Side-chain substitutions in a minibinder against a MarR family regulator

The target is a MarR family winged helix-turn-helix transcriptional regulator from Adlercreutzia.

Target sequence: MGTARRQREYIGYRVYSTQRALYRSLEACVAEAGLTPGQWNALSQLAEHGAMTQRQLAERLQKEQATVTRSLDRLMQRGLVQRTQNPRDRRANIVEITPAALKLLTDLEPSVTRRNAEMAANISDEDLAVFLKVLDQLEANAERSTGESEAS

Starting binder sequence: LEELRELQRLQTPAVRRMALYINKLKRKYAGDKEIVKELQELFDELYEGATKFMKKLRKIIEKAEAEEAEEEGGGEEEEQ

Modelled complex:
């Protein structure tokens, strides 16, 4: 039985360590298609929601514009996304997934779905639900410490 | 122009849904290699057709954007 002091000291490390393990699992799953997890996520957003502005994509991914721009440039070089030029504002460029990338994501979807199920193996639905609620609370607490808790 | 961009937003999820359903069918008929091969060919034709459709729609949108830019910055009253 660990002490409450040790549990508090480890929360950040344990979440980080777990995130790295989950990231590596997804990375292994999508690597055959030559994708990183970040590229998979960006393409998945475009596949699910269709064409959108570069600004909208960055907001959905919770990433900075410069990071998204570099990812899109690499994806364009591979023929996986297309951009419609906007001469007045590059962040308003419309980004669209290509059919080649849709095919790639669709071919990988069974593997990713199976990998996600394997990651939840031996975890009861009840425990998973509690875990997800704990994650929600941790995010809310972290947002409050950054001044994001103005509820009323 | 907004209606054209709405069509652009709609086409990608529609192609995705059809592609995912073809995957479901390939699993259902996994024991029949000939049917799976034909479903894969249908899948490939879907993406080839989508490529042509998306390219055409993008050109239409670009033309509509150019026409709107001319109207906004257009000197209809600025002829000298």
């Amino acid at each position: 039985m660990g002490t409450a002091r040790r549990q508090r000291e480890y929360i950040g490390y344990r979440v980080y360590s777990t995130q790295r393990a989950l990231y590596r699992s997804l990375e292994a799953c999508v690597a055959e298609a030559g994708l990183t997890p970040g590229q998979w996520n960006a393409l998945s957003q475009l596949a699910e929601h269709g064409a959108m502005t570069q600004r909208q994509l960055a907001e959905r991914l919770q990433k900075e514009q410069a990071t998204v721009t570099r990812s899109l440039d690499r994806l364009m070089q591979r023929g996986l996304v297309q951009r419609t030029q906007n001469p007045r504002d590059r962040r308003a460029n419309i980004v669209e997934i290509t059919p080649a990338a849709l095919k790639l994501l669709t071919d990988l979807e069974p593997s990713v779905t199976r990998r996600n199920a394997e990651m939840a193996a031996n975890i009861s639905d009840e425990d998973l639900a509690v875990f997800l609620k704990v994650l929600d609370q941790l995010e809310a607490n972290a947002e409050r410490s950054t001044g994001e808790s103005e509820a009323s | 122009l907004e209606e054209l961009r709405e069509l652009q937003r709609l086409q990608t999820p529609a192609v995705r849904r059809m592609a995912l359903y073809i995957n479901k069918l390939k699993r259902k008929y996994a024991g029949d290699k000939e049917i799976v091969k034909e479903l894969q060919e249908l899948f490939d034709e879907l993406y080839e057709g989508a490529t042509k459709f998306m390219k055409k729609l993008r050109k239409i949108i670009e033309k509509a954007e150019a026409e709107e830019a001319e109207e906004e910055g257009g000197g209809e009253e600025e002829e000298q």

All structures and binding outcomes described here come from computation rather than measurement.

The first trial, P13S+R58S, scores far below the starting design, which remains the baseline. Pro13, in the binder's first helix, rests against target Glu48, His49 and Gly50, while Arg58, in its second helix, hydrogen-bonds to target Gln82. With serine at both positions the binder cannot be placed reliably, and the loss cannot be assigned to either substitution.

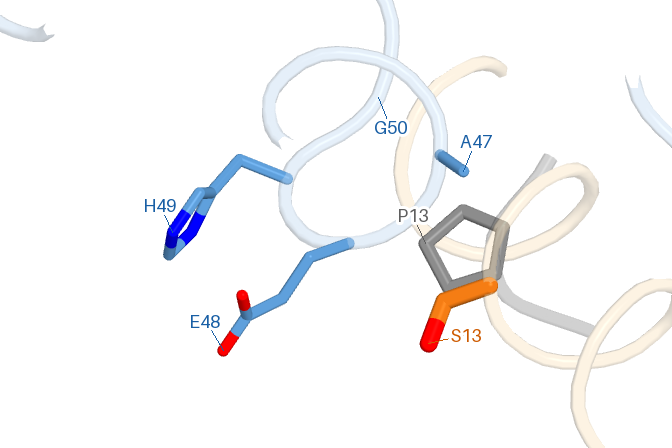
P13S beside target Ala47 to Gly50, with the old side chain gray, the new one orange and target residues blue. These views use one predicted model apiece and draw its polar contacts as dashes; the text goes by what most predictions agree on, which may be fewer bonds.

F43R+M54Q, both in the second helix, is predicted to strengthen binding greatly and becomes the baseline. Binder Phe43 lies against target Lys103 and Thr106, whereas arginine forms a salt bridge with Asp107, despite the nearby positive charge of Lys103. Binder Gln54 keeps methionine's contact with target Pro99 and adds hydrogen bonds to Gln82, Glu96 and the Ile97 backbone. Both substitutions give polar target groups a partner, which may explain the gain.

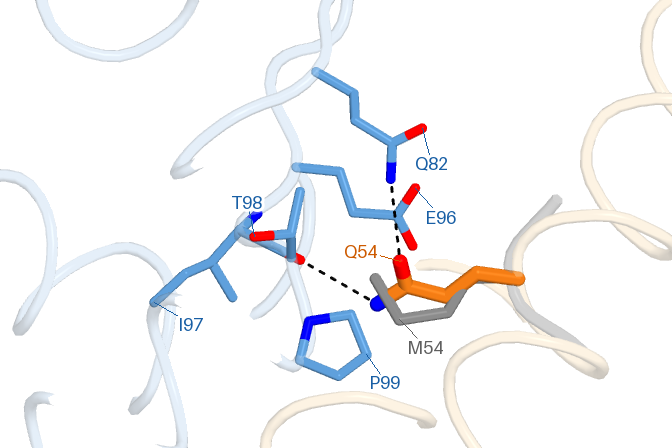
M54Q with target Gln82, Glu96, Ile97 and Pro99.

R16Y+R43F scores about level with the baseline and is not kept. In the first helix, tyrosine retains the contacts of Arg16 with target Ala47, Glu48 and Leu102 and extends to Leu105 and Thr106. Restoring binder Phe43 removes the salt bridge to target Asp107. A gain and a loss may cancel, or neither may matter much.

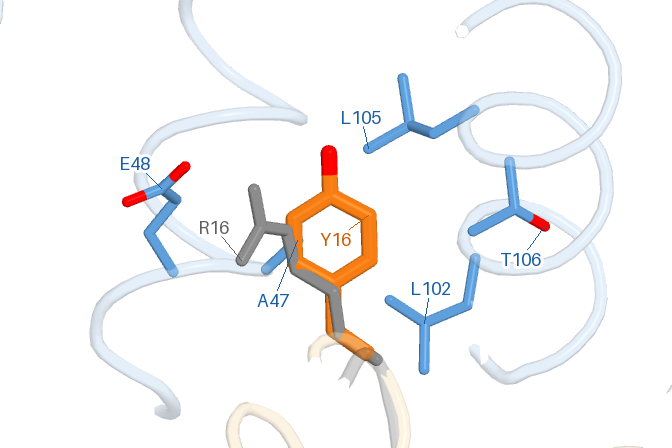
R16Y with target Ala47, Glu48, Leu102, Leu105 and Thr106.

Q11N+A19E, both in the first helix, is expected to reduce affinity and is set aside. Binder Gln11 only brushes target Glu96, and asparagine makes no lasting contact. Binder Glu19 touches target Thr106, as alanine does, and adds a hydrogen bond to it. That bond may not repay the cost of drawing a carboxylate partly out of water.

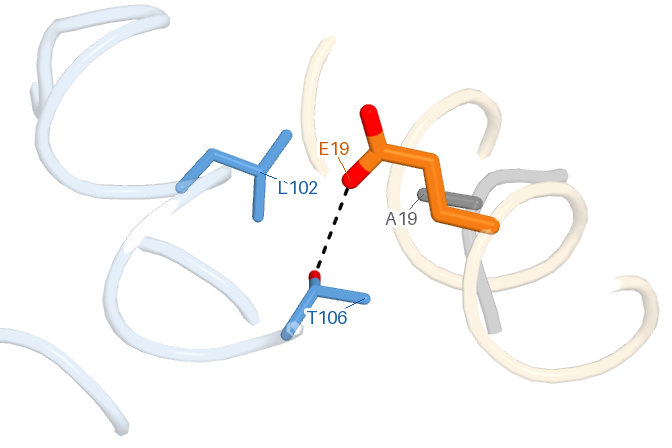
A19E with target Leu102 and Thr106.

T12A+A19L+E65M is superior by the score, and all three substitutions enter the baseline. In the first helix, Thr12 presses on target Ala47 and Ile97, whereas alanine sits lightly among these residues and Leu46, Gly50 and Leu102. Binder Leu19 reaches target Leu102 as well as Thr106, and Met65 in the second helix meets target Thr84, where glutamate has no regular partner. Added nonpolar contact is a plausible cause, though the individual shares are unknown.

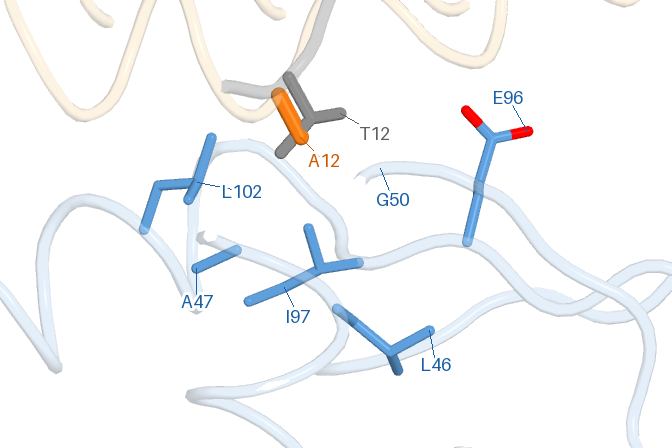
T12A among target Leu46, Ala47, Gly50, Ile97 and Leu102.

P13Y makes the design far less likely to bind, by the model, and the baseline stands. Proline's fit against target Glu48, His49 and Gly50 gives way to a complex with no dependable arrangement. This single substitution shows that binder position 13 matters in its own right, perhaps because a compact ring suits the place where the target helix turns into a loop.

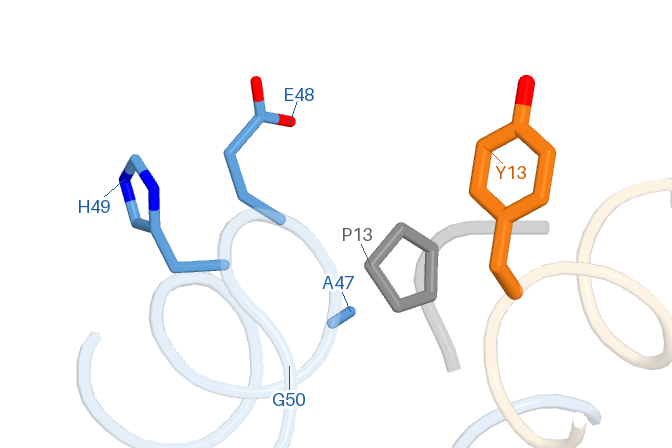
P13Y beside target Ala47, Glu48, His49 and Gly50.

A12I+Q54M+Q80E scores below the baseline and is dropped. Binder Ile12 bears on target Ala47 and Ile97 more firmly than alanine, while residue 80, at the binder's tail, has no stable contact in either form. Binder Met54 lies against target Thr98 and Pro99 but cannot reproduce glutamine's hydrogen bonds to Glu96 and the Ile97 backbone, a likely part of the cost.

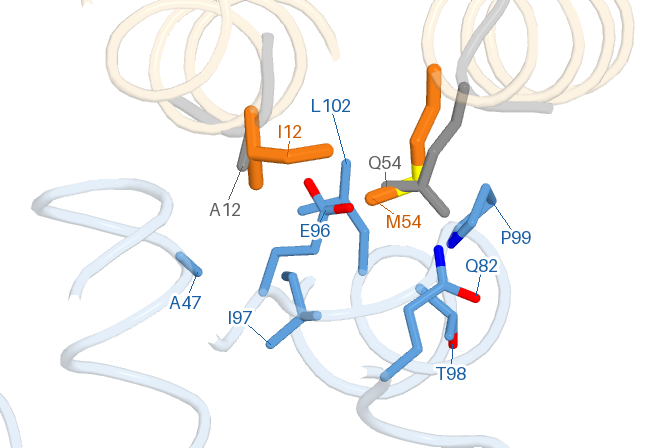
Q54M and A12I with target Ala47, Glu96, Ile97, Thr98 and Pro99.

R9K+L19R+D44S is predicted to weaken binding sharply and is not adopted. In the baseline, Arg9 of the first helix grazes target His49 to Ala51, and Asp44 of the second grazes target Lys103, while binder Leu19 sits against target Leu102 and Thr106. The variant yields no trustworthy placement, so its contacts cannot be read. Putting a charge at the nonpolar Leu19 contact is a reasonable suspect.

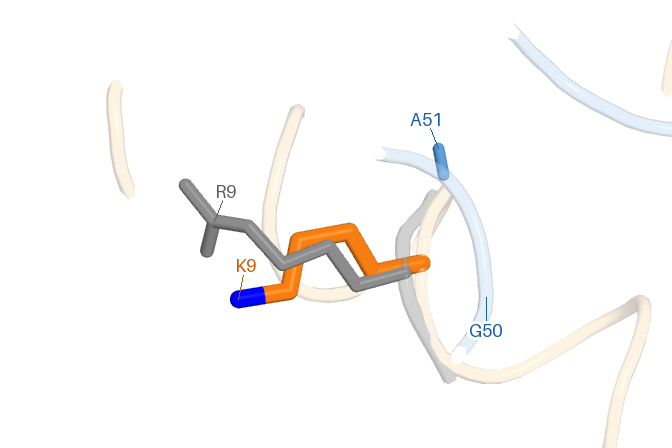
R9K near target Gly50 and Ala51, with the variant superimposed on the earlier design's pose.

N23Q+T51E+Q54S is far inferior by the score, leaving the baseline unchanged. Asn23, in the binder's first helix, hydrogen-bonds to target Glu109 and the Thr106 backbone, and the longer glutamine makes neither bond. In the second helix, Glu51 lies more closely on target Pro99 than threonine does, but Ser54 appears too short to bond with target Glu96 and Ile97. Losing hydrogen bonds from both helices probably outweighs the added packing.

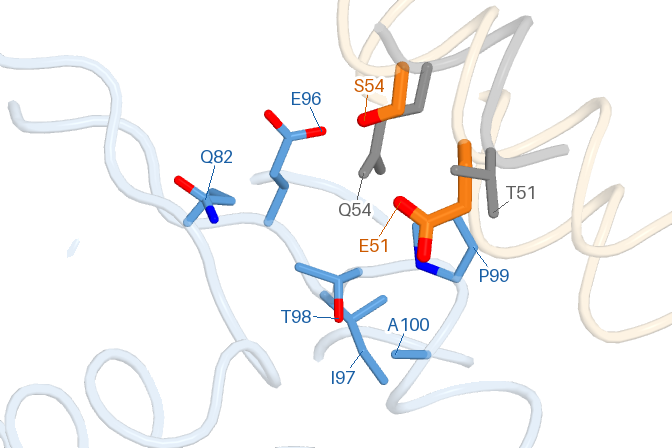
Q54S and T51E with target Gln82 and Glu96 to Ala100.

R43K leaves predicted binding essentially unchanged, and arginine stays. Lysine preserves the salt bridge to target Asp107, while shedding both the hydrogen bond to Thr106 and the close approach to Lys103. This suggests that either positive side chain can serve here.

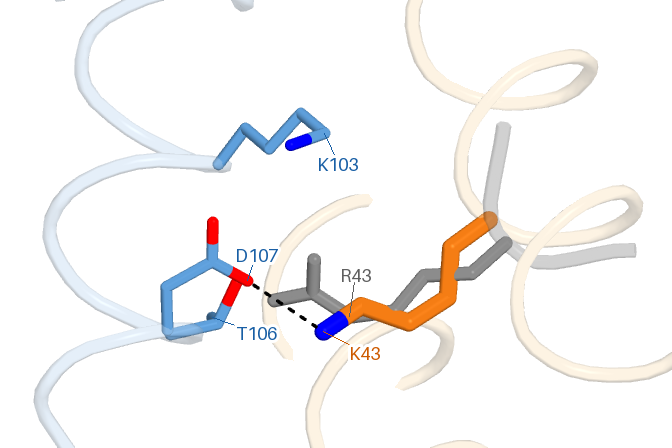
R43K with target Lys103, Thr106 and Asp107.

R9G+R27E+A50L is expected to reduce affinity and is not carried forward. Binder Gly9 skims the same target residues as arginine, and Leu50 in the second helix touches target Pro99 as alanine does. The clearest change is in the first helix, where Arg27 loses its salt bridge to target Glu109 on becoming glutamate. That charge reversal may account for the decline.

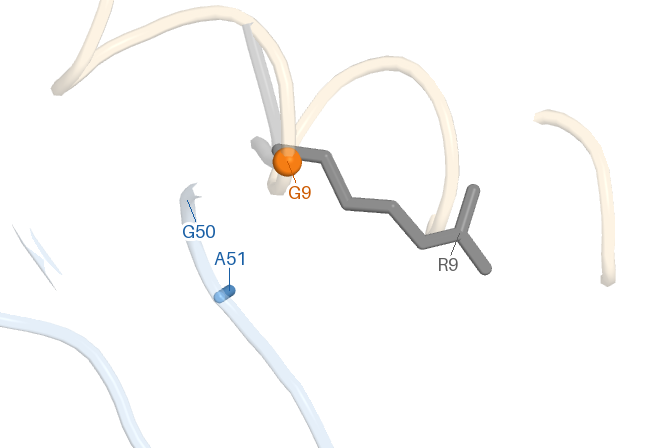
R9G beside target Gly50 and Ala51.

A12L+R43S scores below the baseline and is discarded. Binder Leu12 settles on target Ile97 in place of alanine's light, scattered contacts, and binder Ser43 gives up the bonds to target Thr106 and Asp107. Binder Tyr47 and Gln54 also lose their packing on target Pro99. Both the missing charge and the extra bulk at position 12 could contribute.

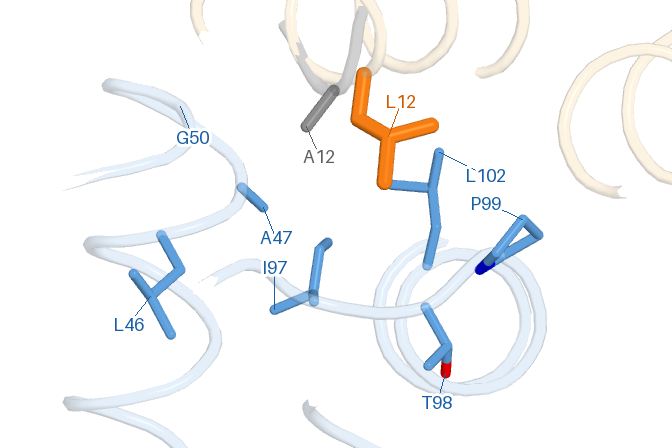
A12L among target Leu46, Ala47, Gly50, Ile97 and Leu102.

R16Y alone is predicted to strengthen binding and joins the baseline. Here binder Arg16 rests only on target Ala47, whereas tyrosine spans Ala47 and Glu48 on one target helix and Leu102, Leu105 and Thr106 on another. Its broad ring seems well suited to covering this largely nonpolar surface. The result suggests that R43F offsets a similar benefit in the earlier paired trial, although the baselines differ.

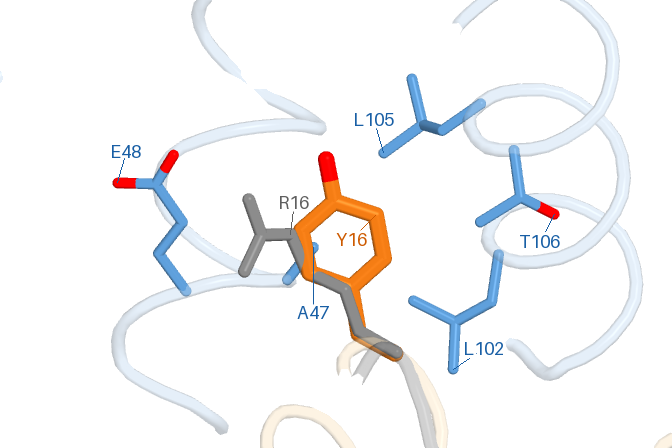
R16Y shown against target Ala47, Glu48, Leu102, Leu105 and Thr106.

L19M scores about the same as the baseline, so leucine is retained. Methionine touches the same target residues, Leu102 and Thr106, and its flexible nonpolar chain apparently does the same job.

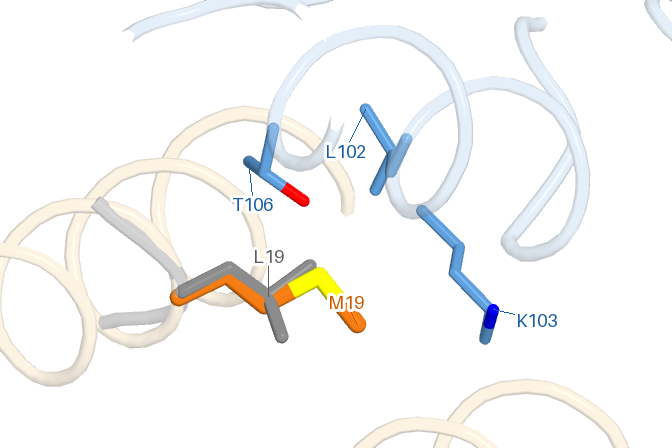
L19M with target Leu102, Lys103 and Thr106.

With Y16E the design is less likely to bind, by the model, and tyrosine remains. Glutamate keeps only the contact with target Ala47, abandoning Glu48, Leu102, Leu105 and Thr106. Since both arginine and glutamate score below tyrosine, surface coverage seems more useful here than charge of either sign.

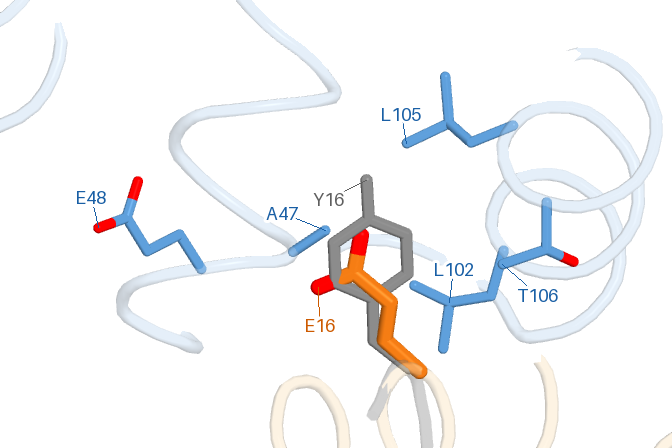
Y16E with target Ala47, Glu48, Leu102, Leu105 and Thr106.

R9Q+P13Q scores far below the baseline and is set aside. Binder Gln9 keeps arginine's contact with target Gly50 and hydrogen-bonds to the Ala51 backbone. Binder Gln13 bonds to the backbone of target Glu48 but loses proline's contact with Gly50, and binder Arg43 and Arg58 lose their bonds to the target backbone. The contacts alone hardly explain so large a fall, though it matches the other trials that replace Pro13.

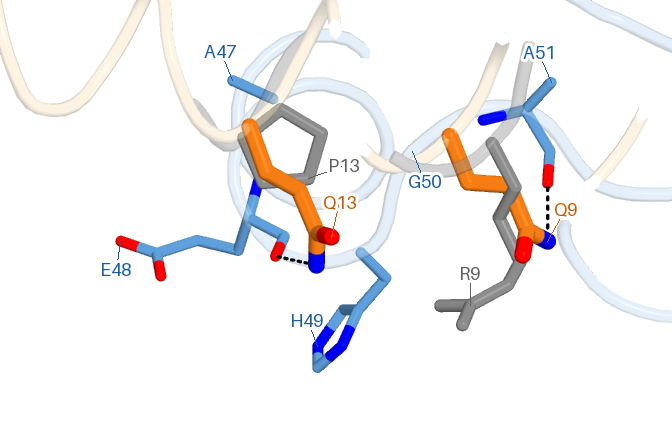
P13Q and R9Q along target Ala47 to Ala51.

Y16R+L19I+A50L is inferior by the score and is not kept. Binder Arg16 shrinks tyrosine's footprint to target Ala47, and binder Ile19, branched nearer the backbone than leucine, holds target Thr106 but misses Leu102. Binder position 50 still meets target Pro99. Poorer coverage of target Leu102 may be responsible, together with the loss of the polar links made by binder Asn23 and Arg27.

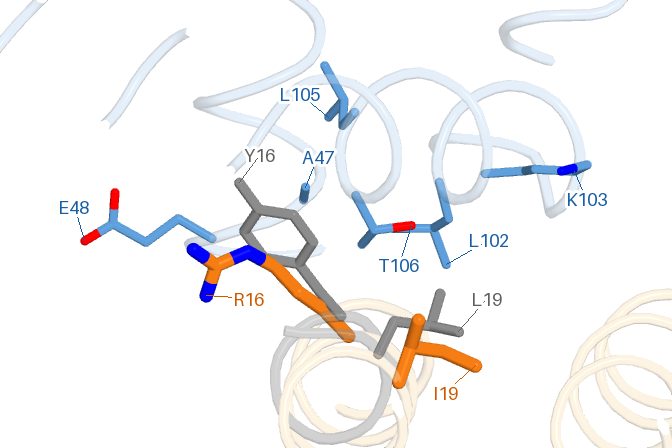
Y16R and L19I with target Ala47, Glu48, Leu102, Leu105 and Thr106.

E72P has little effect on expected affinity, and the baseline keeps glutamate. Proline, late in the second helix, removes a salt bridge to Arg88 in a target loop. This outlying pair evidently adds little, and any disturbance to the helix may lie too far from the main interface to matter.

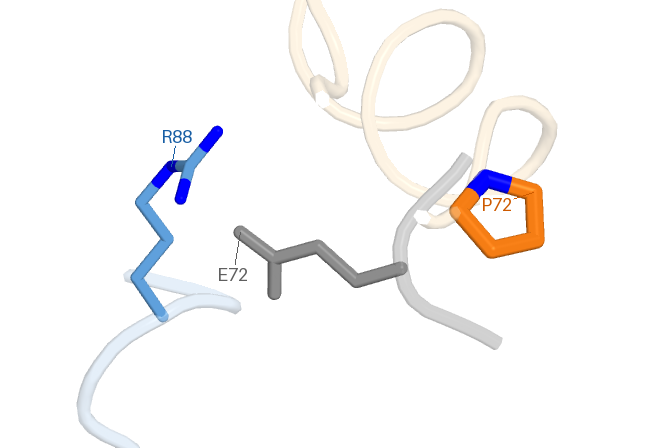
E72P with target Arg88.

R9E+L19R+Y47T is expected to reduce affinity greatly and is dropped. Binder position 9 shifts its contact from target Gly50 to Ala51. Binder Arg19 leaves target Leu102 and bonds with Thr106 and Asp107, while binder Arg43 loses its own hydrogen bonds to that helix. In the second helix, Tyr47 covers target Pro99, Ala100 and Lys103, but threonine reaches only Pro99. The new polar contacts seem a poor exchange for the lost packing.

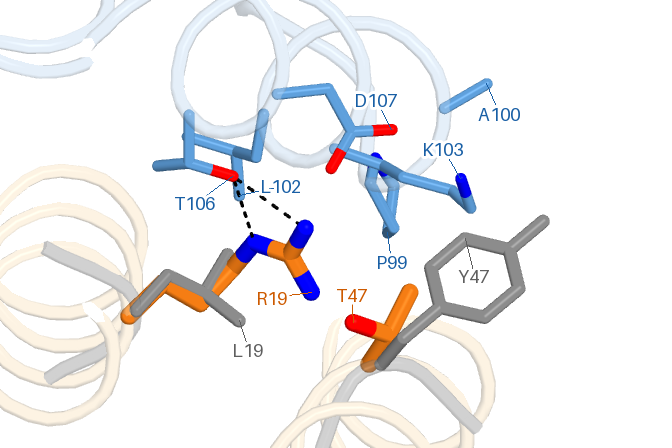
L19R and Y47T with target Pro99, Ala100, Leu102, Lys103, Thr106 and Asp107.

The best design in the series is the baseline set by the single R16Y trial. It carries T12A+R16Y+A19L+F43R+M54Q+E65M, scores far above the start and has a confidently predicted interface.

Final binder sequence: LEELRELQRLQAPAVYRMLLYINKLKRKYAGDKEIVKELQELRDELYEGATKFQKKLRKIIEKAMAEEAEEEGGGEEEEQ

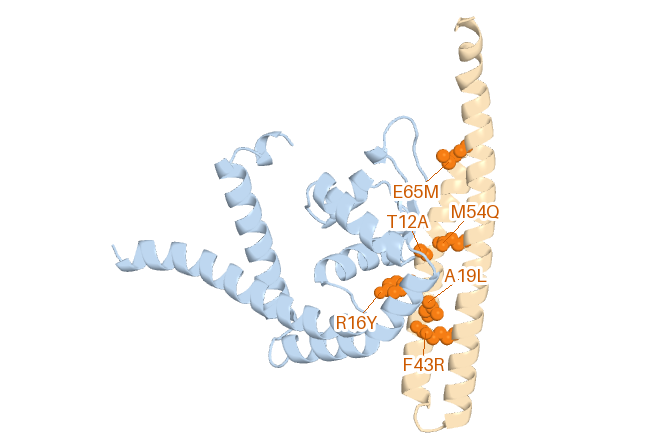
The whole final complex, with the target pale blue, the binder pale orange and side chains that differ from the start as orange spheres.

On the binder's first helix, the predictions favor proline at position 13 against target Glu48 to Gly50, tyrosine at 16 across two target helices, and leucine or methionine at 19 over target Leu102 and Thr106. Single substitutions support the choices at 13 and 16 and the equivalence at 19. Combined substitutions suggest, less firmly, a small residue at 12, and asparagine at 23 and arginine at 27 to engage target Glu109.

On the second helix, they favor arginine or lysine at 43 facing target Asp107, tyrosine at 47 over target Pro99 and Lys103, and glutamine at 54 to bond with target Glu96 and the Ile97 backbone, again mostly on evidence from combined substitutions. The salt bridge at binder position 72 appears dispensable. The predictions argue against replacing binder Pro13, placing a charge at 16 or 19, adding bulk at 12, or giving up close nonpolar packing for an extra hydrogen bond.